The target was a ferrous iron transporter FeoA-like domain-containing protein, with this sequence: MIKLSSLMIGKSAVIREFEKSDLHIKLMEMGCVPGETVKVEKIAPLGDPICIIVAGYNLSLRKTEADHIWVEEILAV

The starting binder was a nanobody (VHH), with this sequence: QLQLVESGGGLVQAGGSMRLSCAASRNSDIGTAGWHRQAPGKQRELVAKILDGLTLYADSVKGRFTISRDNTKNTVYLQMNSLKVEDTAVYYCAATKEGSPPEYWGQGTQVTVSS

The site combined a helical surface, where the target's hydrophobic Leu27 and Met30 lay beside its charged Lys26 and Glu29, with a strand running from Tyr57 to Leu61. Residues are numbered sequentially along each chain, without an antibody numbering scheme.

The nanobody met this surface mainly through its CDR2 loop. Its Lys49, Leu51, Leu54 and Leu56 gathered around target Met30, its Asp52 formed a salt bridge with target Lys26, and its Tyr57 paired backbone to backbone with target Asn58. From CDR1, Thr32 hydrogen-bonded to target Glu29, while framework residues Leu46 and Lys62 touched the target's strand. None of these binders was made or assayed, so all structures and effects on binding are predictions.

The first mutant, L51D, was predicted to weaken binding greatly. The binder's Leu51 had rested against target Lys26, Glu29 and Met30, and with aspartate no reliable complex could be modelled. A plausible cause was the replacement of a nonpolar contact by a negative charge close to that of Glu29.

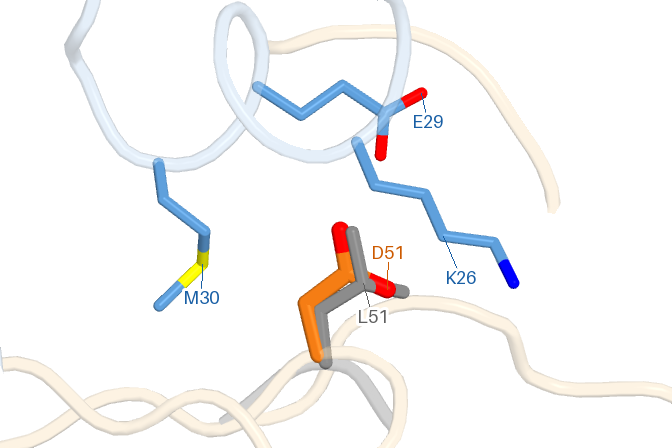
L51D is overlaid on the earlier pose, with the old side chain in gray, the new one in orange, and target Lys26, Glu29 and Met30 in blue. The close-ups each come from a single predicted structure, whose polar contacts are dashed; the text goes by what most predictions agree on, which may be fewer bonds.

In CDR1, T32Y also weakened predicted binding sharply. The small hydroxyl-bearing side chain of Thr32 had hydrogen-bonded to target Glu29, whereas the mutant's placement was uncertain. Tyrosine carries its hydroxyl at the far end of a rigid ring, probably too far out to serve the same partner.

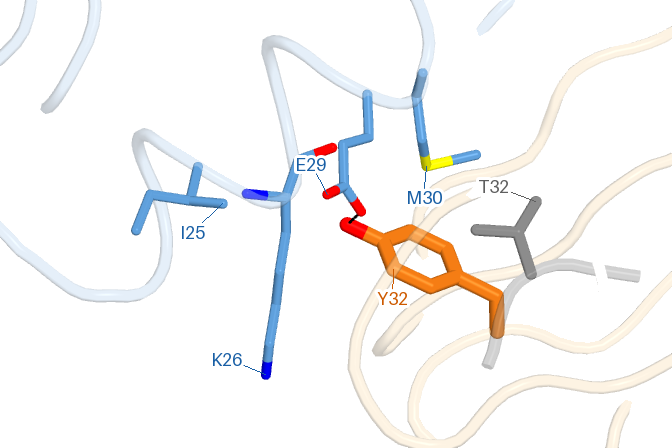
T32Y is shown with target Ile25, Lys26, Glu29 and Met30.

L51A was predicted to weaken binding relative to the starting design. Alanine still touched target Lys26 but fell short of Glu29 and Met30, which leucine had reached. In this setting, the lost packing apparently went uncompensated.

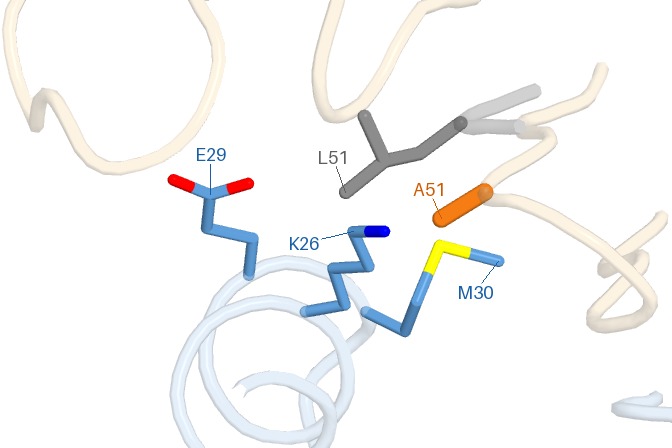
L51A appears beside target Lys26, Glu29 and Met30.

A large loss of predicted binding followed D52Y. The binder's Asp52 had both lain against target Lys26 and paired with its positive charge. Tyrosine yielded no dependable pose, consistent with the cost of exchanging a compact salt-bridge partner for a bulky neutral ring.

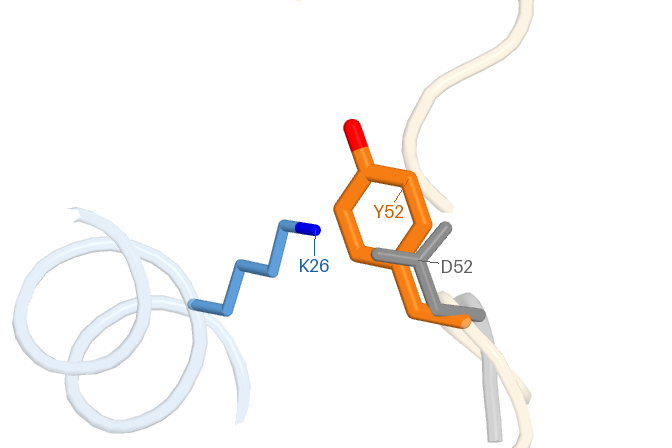
D52Y is superimposed on the earlier pose near target Lys26.

G53S was predicted to strengthen binding, and this mutant became the best design so far. Glycine had made no lasting contact with the target, but serine formed a hydrogen bond to its helical Glu65. A short hydroxyl side chain is a good donor to a carboxylate, and it seems to have added a polar attachment without crowding its neighbours.

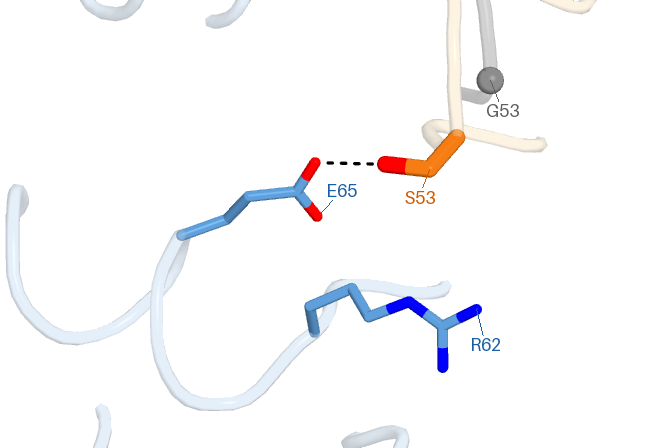
G53S is shown with target Arg62 and Glu65.

Adding S100G to the G53S design left predicted binding about the same, and the edit was not kept. Ser100, in CDR3, had lacked a stable partner, while the glycine backbone hydrogen-bonded to target Glu29. The binder's Ser53 also came to rest against target Arg62. These new contacts brought no clear benefit, for reasons the structure did not reveal.

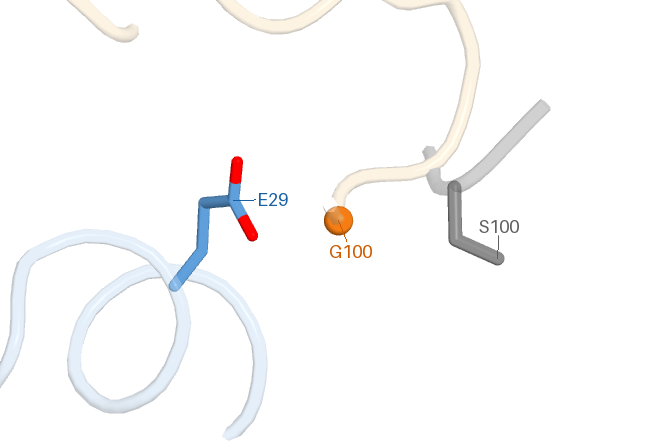
S100G appears near target Glu29, with the old binder overlaid on the new pose.

S53Y was predicted to weaken binding severely. Serine had hydrogen-bonded to target Glu65, but the tyrosine mutant could not be positioned reliably. Since both glycine and serine had been accommodated, the likely difficulty was fitting a large ring against the target's helices.

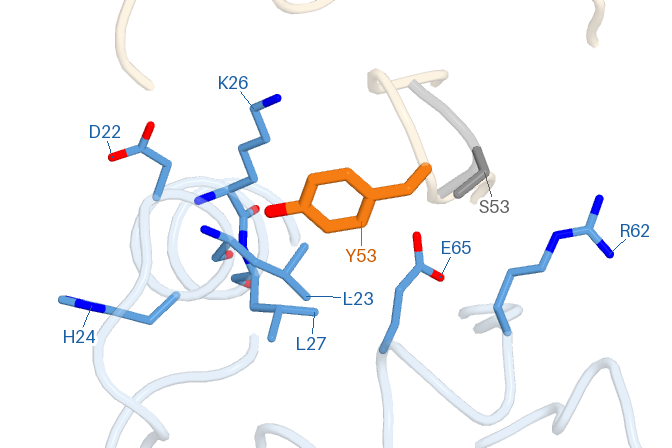
S53Y is placed on the earlier pose among target residues including Leu23, Lys26, Leu27, Arg62 and Glu65.

With T32H, predicted binding fell far below that of the G53S design. No trustworthy arrangement emerged to show what became of threonine's hydrogen bond to target Glu29. Histidine can also donate such a bond, so its failure, like that of tyrosine, pointed to size and geometry.

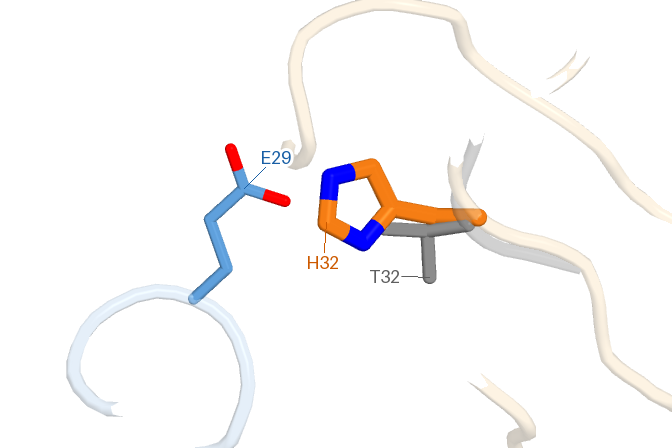
T32H is overlaid on the earlier pose beside target Glu29.

L54F, too, was predicted to weaken binding greatly. The binder's Leu54 had nestled among target Lys26, Leu27, Met30, Leu61 and Glu65. Phenylalanine lost Lys26, retained the others and reached target Leu23 and Leu59. The contacts alone did not explain so large a penalty, although a flat ring may have fitted this hydrophobic patch less comfortably than branched leucine.

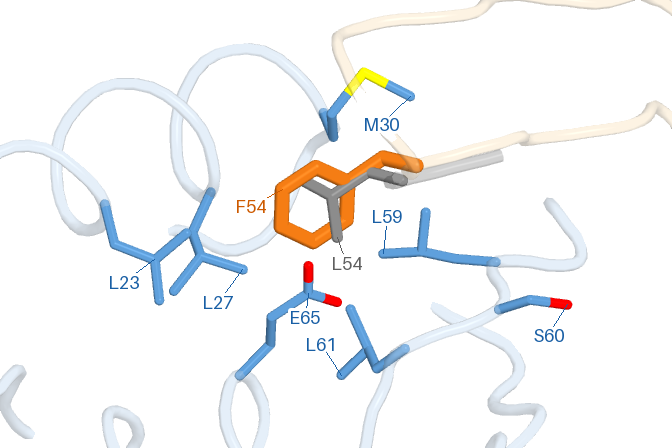
L54F is shown among target Leu23, Leu27, Met30, Leu59, Ser60, Leu61 and Glu65.

The T32P mutant was expected to bind more weakly than the best design so far. Proline stayed in contact with target Glu29 but made no hydrogen bond, having neither a hydroxyl nor a backbone NH to offer. The milder penalty, compared with tyrosine or histidine, suggested that compactness preserved the fit while threonine's hydrogen bond added something more.

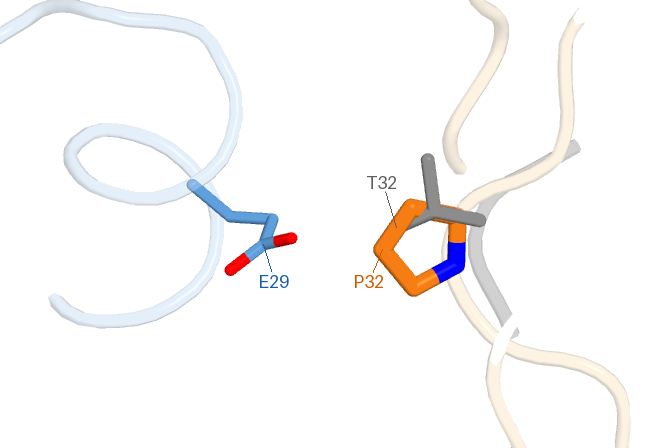
T32P appears next to target Glu29.

L56W caused a steep drop in predicted binding. The binder's Leu56 had spanned the two parts of the site, touching target Met30 on the helix and Tyr57 and Leu59 on the strand. Tryptophan left the binding mode unresolved, perhaps because its broad indole could not fit the same space.

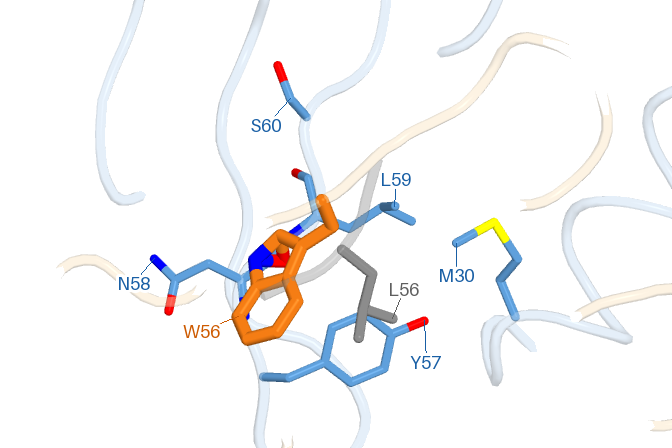
L56W is shown with target Met30 and the strand from Tyr57 to Ser60.

T55L was predicted to strengthen binding and was carried forward alongside G53S. Both threonine and leucine made a main-chain hydrogen bond with the backbone of target Ser60, so the visible changes lay elsewhere. The binder's Ser53 gained contact with target Arg62, and its Asp59 hydrogen-bonded to target Asn58, while its Tyr57 lost a backbone hydrogen bond to that residue. Leucine may have acted indirectly, by adjusting how CDR2 lay along the strand.

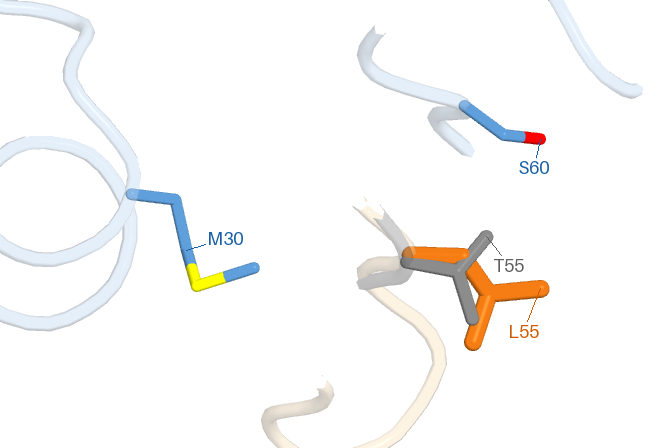
T55L appears with target Met30 and Ser60.

On this new background, S100G made no appreciable difference to predicted binding and was set aside. Serine had held no consistent contact, and glycine only grazed target Glu29. A salt bridge appeared between binder Lys62 and target Glu41, with no evident net gain.

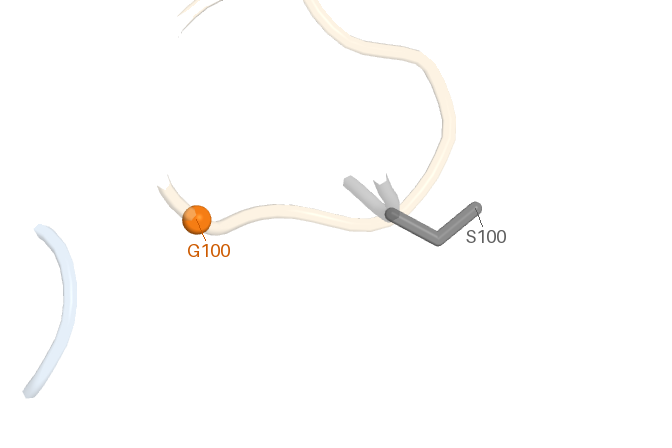
S100G is shown with the old binder overlaid on the new pose and no target residue near enough to draw.

Predicted binding weakened with L56V. Valine touched target Met30, Tyr57 and Leu59 just as leucine had. In addition, binder Leu54 reached target Leu59, and binder Lys62 formed a salt bridge with target Glu41. These contacts did not account for the loss, but the shorter side chain may have met the same partners less snugly.

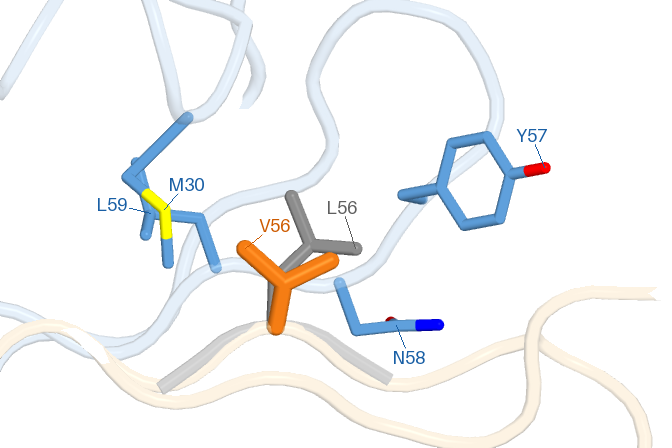
L56V is shown beside target Met30, Tyr57, Asn58 and Leu59.

L56A was predicted to weaken binding by a wide margin. Alanine retained target Tyr57 and Leu59 but no longer reached Met30. The effect spread, as the binder's Ser53, Leu54 and Ala58 parted from target Arg62, Leu61 and Tyr57, respectively. Together with the valine and tryptophan mutants, this suggested that leucine was well sized to seat the loop across helix and strand.

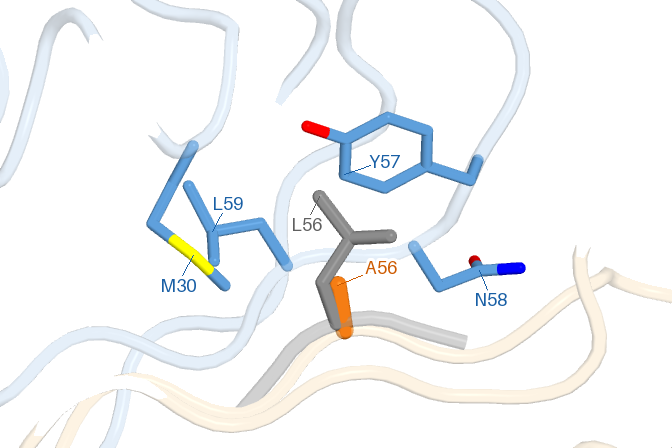
L56A appears among target Met30, Tyr57, Asn58 and Leu59.

For S53D, the prediction was weaker binding. Serine had touched target Arg62 and hydrogen-bonded to target Glu65. Aspartate added a salt bridge to the arginine but brought its negative charge close to the glutamate. Binder Leu54 also lost target Leu61, and binder Asp59 lost its hydrogen bond to target Asn58. Repulsion and the lost contacts probably outweighed the new ion pair.

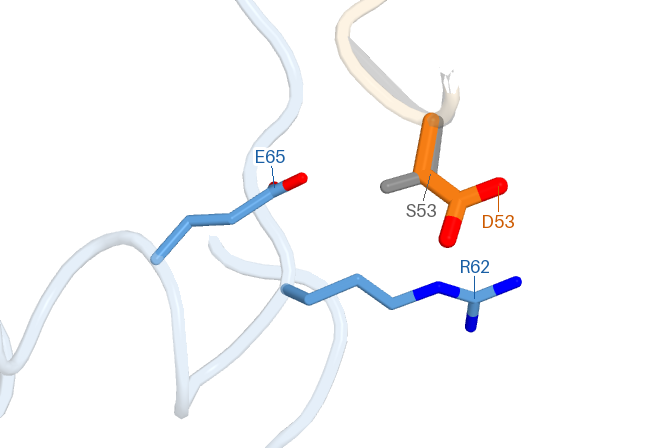
S53D is shown with target Arg62 and Glu65.

T32H, now made on the design carrying G53S and T55L, was again predicted to weaken binding greatly. Threonine had kept its hydrogen bond to target Glu29, and histidine once more gave no credible complex. The CDR2 edits had apparently made this position no more tolerant of an aromatic ring.

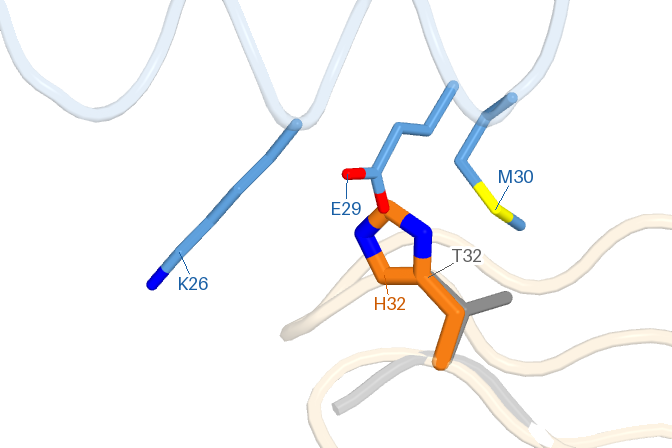
T32H is superimposed on the earlier pose near target Lys26, Glu29 and Met30.

L51A, made on that same design, was predicted to strengthen binding and was retained. Here Leu51 had touched target Lys26 and Met30 but no longer Glu29, and alanine kept only Lys26. Meanwhile Glu98, in the binder's CDR3, formed a salt bridge with Lys26. Binder Tyr57 regained its backbone hydrogen bond to target Asn58, as binder Asp59 gave up its own bond to that residue. The identical edit had weakened predicted binding in the starting design. With G53S and T55L present, leucine may have had less to contribute, and trimming it may have let neighbouring polar groups settle closer.

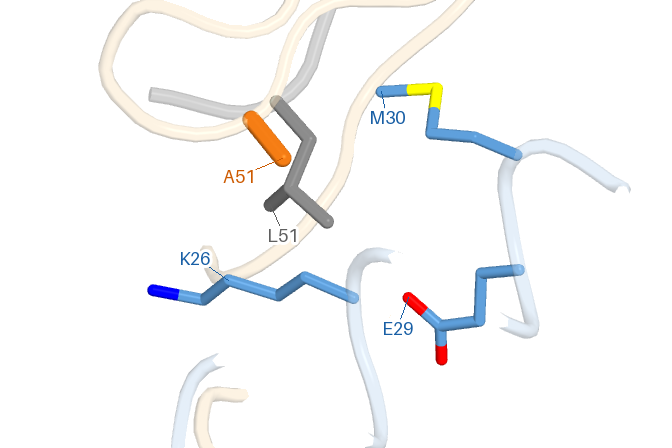
L51A is shown with target Lys26, Glu29 and Met30.

L55I was predicted to weaken binding drastically against the new best design so far. Leu55 had paired with target Ser60 through their backbones, yet its isomer produced no convincing pose. Branching close to the main chain might have disturbed that pairing, but threonine branches there too and had supported the bond, so the cause remained unclear.

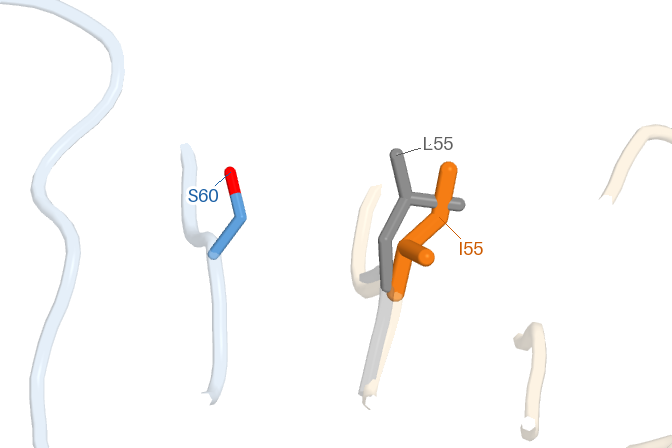
L55I is overlaid on the earlier pose beside target Ser60.

The best design overall carried L51A, G53S and T55L. It had a confidently modelled interface and was predicted to bind far more strongly than the starting nanobody. Its sequence was: QLQLVESGGGLVQAGGSMRLSCAASRNSDIGTAGWHRQAPGKQRELVAKIADSLLLYADSVKGRFTISRDNTKNTVYLQMNSLKVEDTAVYYCAATKEGSPPEYWGQGTQVTVSS

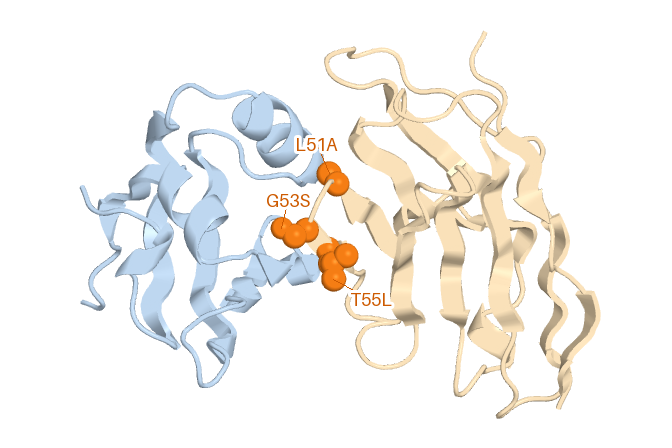
The whole final complex is shown with the target in pale blue, the binder in pale orange, and the side chains changed by L51A, G53S and T55L as orange spheres.

For this target, the predictions favored a binder whose CDR2 covered the hydrophobic patch around target Met30 and paired with the adjacent strand, through the backbones of binder positions 55 and 57. Leucine was preferred at 54 and 56 for packing, and at 55 for less evident reasons. Around this core they favored compact polar partners on the binder: Thr32 for target Glu29, Asp52 for target Lys26, and neutral Ser53 for the oppositely charged target pair Arg62 and Glu65. Alanine was preferred at binder position 51 only once Ser53 and Leu55 were present, when binder Glu98 also reached target Lys26, and position 100 accepted serine or glycine alike. The predictions disfavored aromatic rings at binder positions 32, 52, 53, 54 and 56, aspartate at 51 or 53 near the target's glutamates, proline at 32, isoleucine at 55, and shortening of Leu56.